The target was bacterial elongation factor Ts.

Target sequence: MPGIIESYIHTGNTIGVLVEISCQSDWGARTSELKALAKDIAMQVAACPTVKYVKRTDISTDLVRQEKAIEMSREDLSDQPANVKEKIVRQRVEKRLKEMSLYEQPYIRDLNITVEDLVKLHIAKLSENIQVCRFVRFMVGESANPSPPTSGSGVPRKPLPNPPEPLASEEKLE

Starting minibinder sequence: QNEYVRRFKELLEEAFKELGKKSPEEALDEFLNTLIDFTHENGAGDVFKAALEAMQEFLEKIKAQ

In silico complex, binder last:
């Protein structure tokens, strides 16, 4: 399948992203427009640390169940009636899953559209079926101290400032 | 007031000060770098859209001057 791979290395070299984008033709894959889109998507992934999936539908049912269990167990809901608790949990889980999905994020260069809207604009402009296939994001120090599972949205999580600077790079794969 | 948004606005002011006499397009690129640093440090979550809104407002203020 035709497509491109693009990269973004953030200033300071502690965040790196690779993105694969597919289209229908080798000609479409060579356009400057597709290359610019791929670079913008890579930067978007760098800016959105909660994003781990391309689409909402890529999130497994097991993960949805895990997020629901976390939100059900939160202490701030312990005094609520069961029907109110269930409604609040459903809303929190939906918000959490949205935050994980690249396509549902506001585009960092124009907050009035989502990343999905940006892709659709390029599909129309280039007359190509363009899809973001996958991405990977590396952050210095992450493999030495794996990020804890994301807790629910009800408790702000503030990671430490920059991870320790390990001598080994993440390219070594742990 | 959300302390994350206030801190982000201070970071935008510092970034703009260091830019000197640069175009709004160059300001946006620098502000996006600041945003990425901010979300990396603070975990975007609920504050991401508010930070984007603050960035857009700051850019409009610069263009009006």
């Amino acid at each position: 399948m035709p497509g491109i791979i693009e990269s973004y290395i953030h200033t300071g070299n502690t965040i790196g992203v690779l993105v694969e984008i597919s289209c229908q033709s080798d000609w479409g894959a060579r356009t400057s427009e597709l290359k610019a889109l791929a670079k913008d998507i890579a930067m978007q992934v760098a800016a959105c640390p909660t994003v781990k999936y391309v689409k909402r539908t890529d999130i497994s049912t097991d993960l949805v169940r895990q997020e629901k269990a976390i939100e059900m167990s939160r202490e701030d809901l312990s005094d609520q009636p069961a029907n109110v608790k269930e409604k609040i949990v459903r809303q929190r889980v939906e918000k959490r899953l949205k935050e994980m999905s690249l396509y549902e994020q506001p585009y960092i260069r124009d907050l009035n559209i989502t990343v999905e809207d940006l892709v659709k604009l390029h599909i129309a402009k280039l007359s190509e079926n363009i899809q973001v296939c996958r991405f990977v994001r590396f952050m210095v120090g992450e493999s030495a101290n794996p990020s804890p599972p994301t807790s629910g949205s009800g408790v702000p999580r503030k990671p430490l400032p920059n991870p320790p600077e390990p001598l080994a790079s993440e390219e070594k794969l742990e | 007031q959300n302390e994350y948004v206030r801190r982000f606005k201070e970071l935008l002011e510092e970034a703009f000060k260091e830019l000197g006499k640069k175009s709004p397009e160059e300001a946006l690129d620098e502000f996006l770098n600041t945003l990425i640093d901010f979300t990396h440090e603070n975990g975007a979550g609920d504050v991401f859209k508010a930070a984007l809104e603050a960035m857009q407002e700051f850019l409009e203020k610069i263009k009006a001057q």

All structures and binding effects described here were predicted by computation, and none was measured in an experiment.

The first variant made the edits N33P and F48H in the binder and was predicted to bind far worse than the starting design. In helix 2, N33 had hydrogen-bonded to target Y8 and rested against target H10, whereas proline only grazed them. In helix 3, F48 had lain against target A47, C48, P106 and I108; the smaller, more polar histidine merely brushed the first two, and the binder shifted. Either loss could have been responsible, and the starting design remained the incumbent.

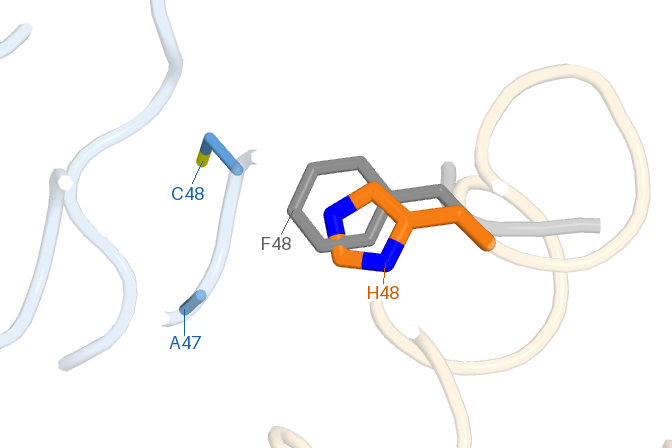
F48H near target A47 and C48 (blue), with the old side chain gray, the new one orange and the old binder overlaid on the new pose. The close-ups each come from a single predicted structure, whose polar contacts are dashed; the text follows the consensus of the predictions, so the two can differ.

The combination N33M, I36T and M55E was strongly disfavored by the calculation. No reliable placement emerged, so the new contacts were unknown. Binder I36 had nestled among target Y8, H10, A46 and A47, a site that a small polar threonine might fill poorly. However, the variant also removed the hydrogen-bonding amide of N33 and put a charge where M55 had skimmed target I108.

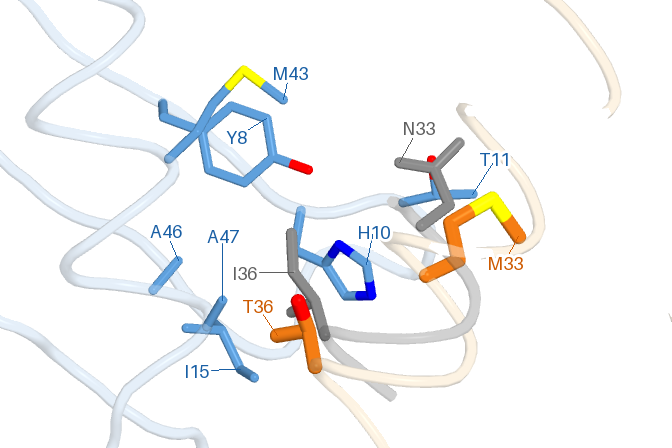
I36T and N33M, with target Y8, H10, A46 and A47 among the residues shown.

Together, F16R and F48H were predicted to weaken binding greatly. Position 16, in binder helix 1, had no lasting target contact with either side chain. H48 hydrogen-bonded to the backbone of target A47 and met target C48, but lacked the phenylalanine's packing against target P106 and I108. As the binder moved, its L52 also left target P106, suggesting that this nonpolar surface was less well covered.

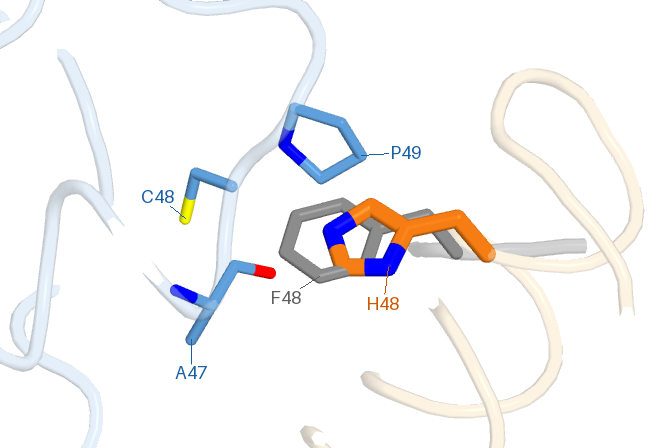
F48H beside target A47, C48 and P49, with the old binder superimposed on the new pose.

A variant carrying L28K and I36M was predicted to bind much worse, and could not be placed with confidence. Binder L28 had lightly touched target R109, so lysine there might have been repelled. Methionine kept position 36 nonpolar but exchanged a compact, branched side chain for a long, flexible one. Neither explanation could be checked against new contacts.

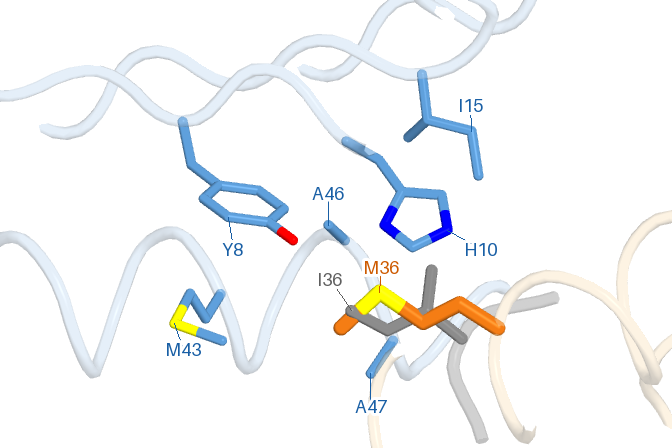
I36M amid target Y8, H10, I15, M43, A46 and A47.

The calculation heavily disfavored N33P, A44S and F48H together. P33 lay against target H10 but could not donate asparagine's hydrogen bond to target Y8. In the loop after binder helix 2, serine lost alanine's contact with target P49. H48 settled against target C48 and P49, and in the shifted complex both it and binder L52 lacked packing against target P106.

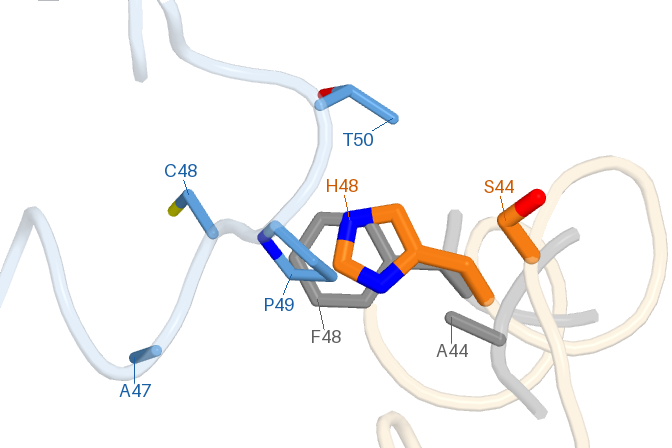
F48H and A44S near target A47, C48, P49 and T50, with the old binder overlaid on the new pose.

The pair H40M and A44E was predicted to strengthen binding, and this variant became the incumbent. Methionine kept histidine's contact with target I15 but lost that with target M139, while glutamate left target P49 and just reached target T50. The binder shifted, and these sparser contacts did not explain the gain.

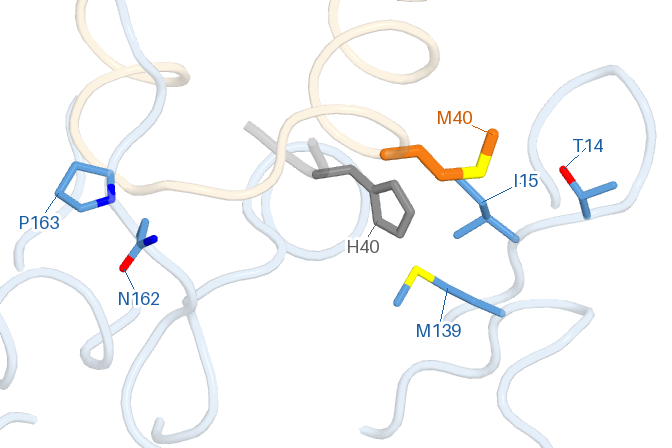
H40M with target T14, I15, M139, N162 and P163.

With G43H, F48W and L52M added, the binder was predicted to bind far worse. H43 made no stable contact where glycine had skirted target P49 and T50. Tryptophan hydrogen-bonded to the backbone of target A47 but lay toward target P49, away from target P106 and I108. M52 only grazed target P106, I108 and L111, which leucine had covered. The bulkier ring may have displaced the binder, whose L35, D37 and T39 also lost interactions.

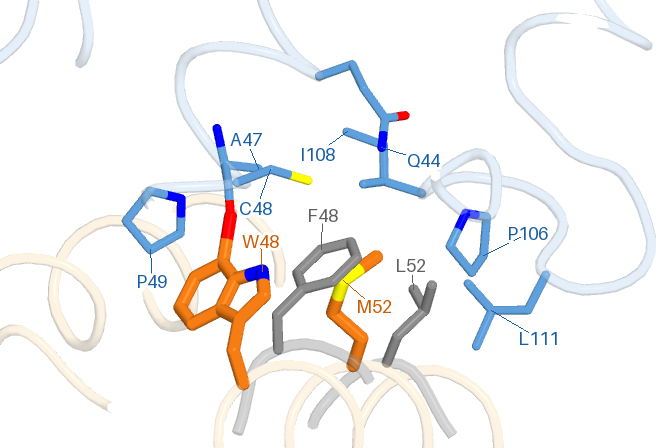
F48W and L52M with target A47, C48, P49, P106, I108 and L111.

L32F with I36H was sharply disfavored by the calculation, which produced no trustworthy arrangement of the complex. Binder L32 had fitted against target M43, I108 and R109, one helical turn from binder I36. Rigid rings, one of them polar, may have fitted badly where these two aliphatic side chains had sat.

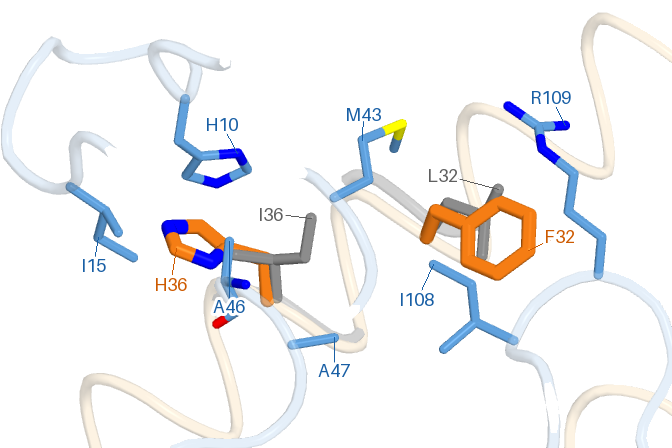
I36H and L32F near target H10, M43, A47, I108 and R109, with the variant overlaid on the earlier design's pose.

The edits K21A, M40H and F48H were favored by the calculation and carried forward. Loop position 21 had no steady contact before or after. The restored H40 regained target M139 and hydrogen-bonded to the backbone of target A46. Unlike the earlier histidines at position 48, this one lay against target P106 and L111 and hydrogen-bonded to the latter's backbone. The binder shifted, bringing V5 and F8 of helix 1 onto target L111, while its D46 lost both a salt bridge to target K95 and a close approach to the like-charged target E99. The value of H48 thus seemed to depend on its surroundings, though no edit was isolated.

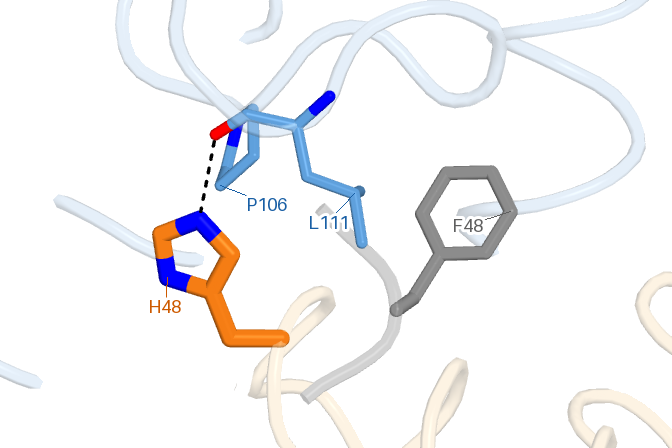
F48H beside target P106 and L111, with the old binder superimposed on the new pose.

Against this incumbent, N33P and E44A were predicted to weaken binding substantially. Proline loosened the contact with target H10. Alanine removed a negative charge near target E99 and recovered packing against target P49, both seemingly helpful. The binder adopted a different pose, however, and the local contacts gave little account of the result.

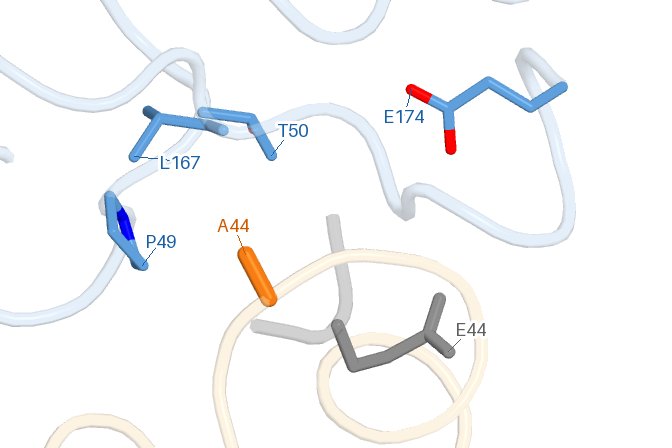
E44A with target P49, T50, L167 and E174.

The variant bearing F8E and I36L was predicted to bind much worse. E8 still met target L111, but offered a charged side chain to a hydrophobic one. Leucine kept most of isoleucine's neighbors, losing target M43. As the binder moved, its H48 lost the hydrogen bond to target L111 and its A51 left that residue too, suggesting a loosened grip there.

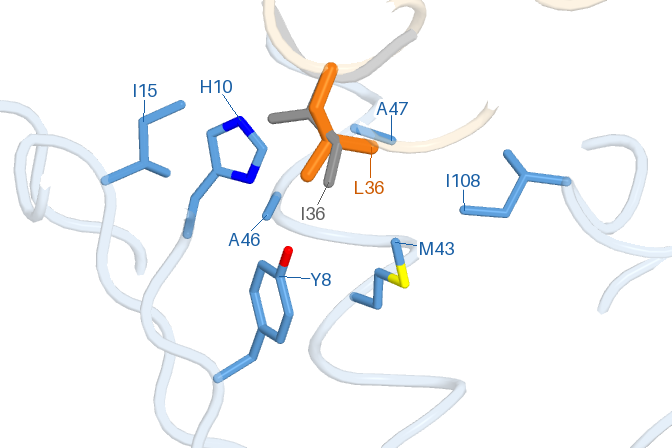
I36L among target Y8, H10, M43, A46 and A47.

K9L and T34F were strongly disfavored by the calculation. Lysine had only brushed target N112, and neither new side chain engaged the target steadily, so the effect was probably indirect. The binder shifted, taking V5 and F8 off target L111 and L35 off target I108. New contacts, including a hydrogen bond from binder N33 to target Y8, apparently did not compensate.

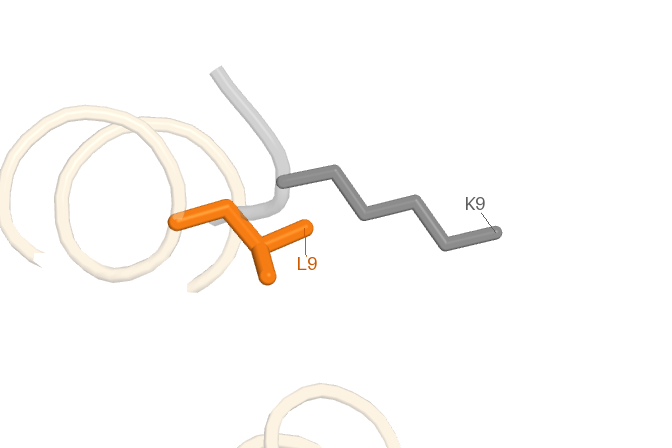
K9L, with the old binder overlaid on the new pose and no target residue near enough to show.

Pairing P24K with N33P was predicted to weaken binding greatly. Binder position 24 stayed out of the interface, and proline again made only glancing contact with target H10. Binder E44 moved onto target P49 and T50, while binder V5, F8 and L35 lost their packing, again pointing to the importance of covering target L111 and I108.

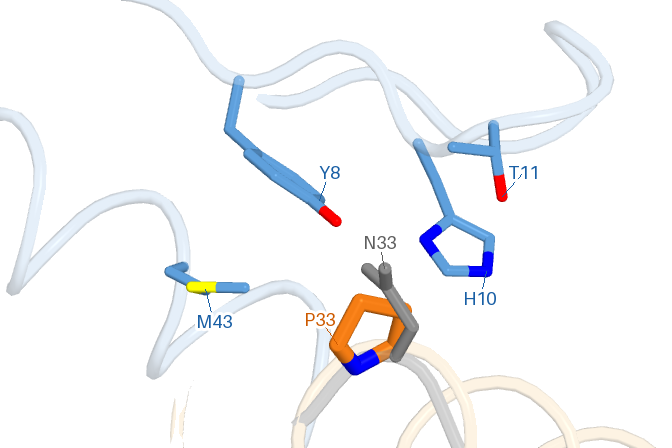
N33P near target Y8, H10, T11 and M43.

Pairing K9E with N33P was predicted to strengthen binding, and the variant replaced the incumbent. Glutamate formed a hydrogen bond with target N112, which lysine had scarcely reached. P33 only skimmed target H10 and binder I36 lost target M43, but the pose held. Because every other variant introducing proline here had been disfavored, the new bond from helix 1 was a plausible source of the gain, although K9E was never tested alone.

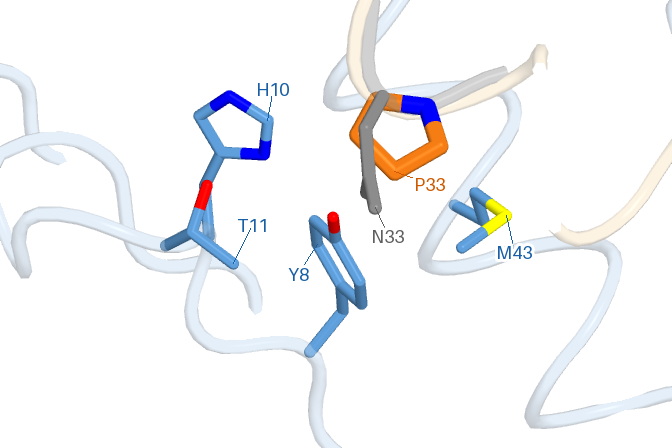
N33P alongside target Y8, H10, T11 and M43.

The calculation heavily disfavored the set E25Y, I36L and A51V. Binder position 25 remained without a stable contact, L36 met the same target residues as isoleucine, and V51 touched target L111 as alanine had. The contacts left this result unexplained.

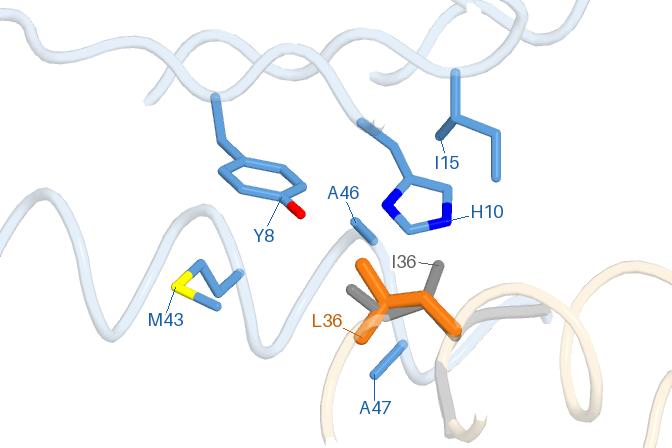
I36L with target Y8, H10, I15, M43, A46 and A47.

A variant with V5Y, E9S and T39Y was predicted to bind far worse. Y5 traded valine's packing against target L111 for hydrogen bonds to target N112, which the short S9 no longer reached. Y39 gained target I108 but gave up threonine's contact with target P49 and its hydrogen bond to the target A47 backbone. The binder shifted, perhaps to accommodate the rings, and its F8 packing and H48 hydrogen bond at target L111 disappeared.

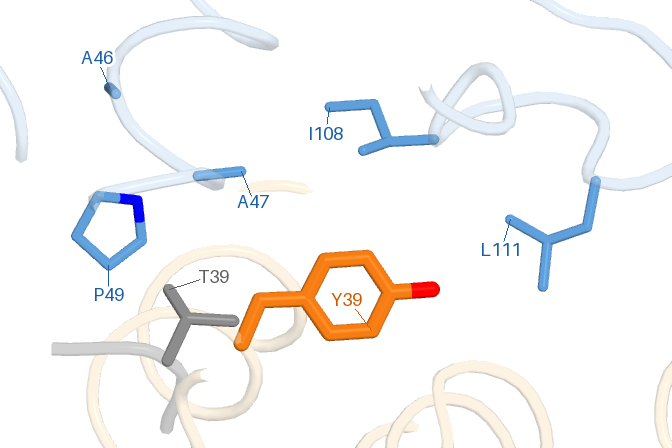
T39Y among target A46, A47, P49, I108 and L111.

P33S, H40S and H48V together were predicted to weaken binding. S33, like proline, hardly touched the target. S40 only grazed target I15 and M139, where histidine had packed, and V48 lost target P106 and L111, having no side-chain group able to hydrogen-bond. Binder D46 regained its salt bridge to target K95, but helix 1 lost its hold on target L111 and N112. The smaller side chains seemed unable to maintain the incumbent's pose.

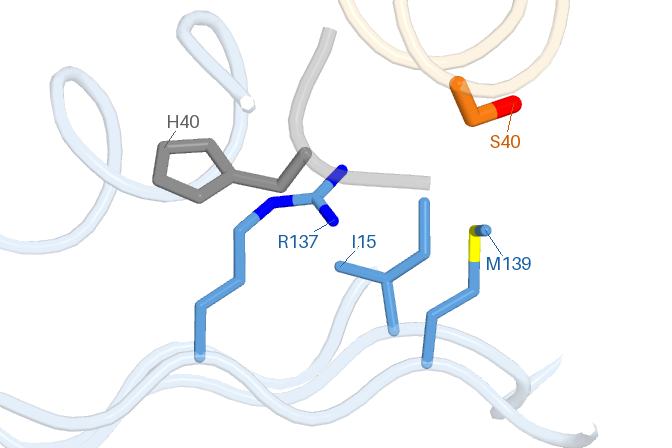
H40S near target I15, R137 and M139, with the old binder overlaid on the new pose.

The edits V5N, L32Y and V47I were disfavored by the calculation. Each kept its old contacts and added more: N5 hydrogen-bonded to target N112 and the target L111 backbone, Y32 bonded to the target Q44 backbone, and I47 reached target C48. Binder H48, however, lost its own bond to target L111. Asparagine may have competed for that backbone, and new hydrogen bonds need not repay the cost of removing polar groups from water.

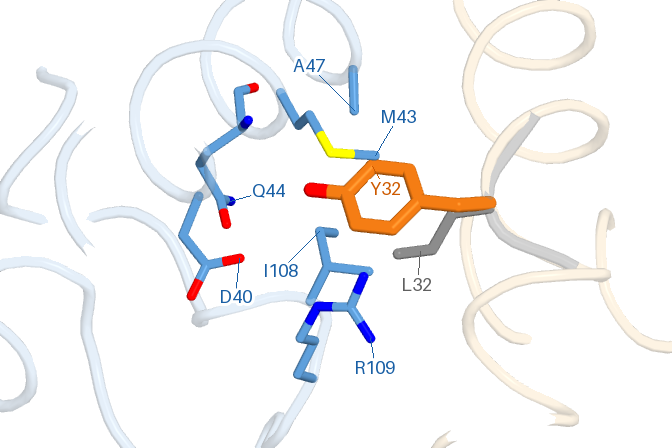
L32Y with target M43, Q44, I108 and R109.

The best design overall was the incumbent established by K9E and N33P. It differed from the start by K9E, K21A, N33P, A44E and F48H, and was predicted to bind far better, with a confidently modelled interface.

Final sequence: QNEYVRRFEELLEEAFKELGAKSPEEALDEFLPTLIDFTHENGEGDVHKAALEAMQEFLEKIKAQ

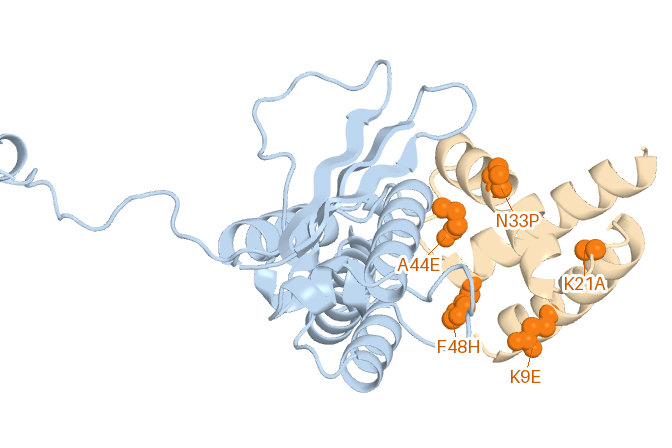
The final complex, with the target pale blue, the binder pale orange and the side chains that differ from the start as orange spheres.

The predictions favored a binder whose helix 2 laid aliphatic side chains along the target: L32 and L35 against target I108, and I36 among target Y8, H10, A46 and A47. Polar binder residues flanked them. D29 paired with target R109, D37 hydrogen-bonded to target H10, T39 bonded to the target A47 backbone, and the H40 ring covered target I15 and M139. The predictions also favored enclosing target L111 with the binder's nonpolar V5, F8 and A51, with H48 bonding to its backbone. Nearby, binder V47 and H48 covered target P106, and a hydrogen-bonding glutamate at binder position 9 reached target N112.

Every variant replacing binder I36 was strongly disfavored, even with leucine, and those putting larger rings at binder positions 32, 39 or 48 also lost ground, though always alongside other edits. H48 and P33 were accepted only in particular combinations. Once helix 1 had engaged target L111, the predictions went against variants that pulled it away, even when they gained contacts elsewhere.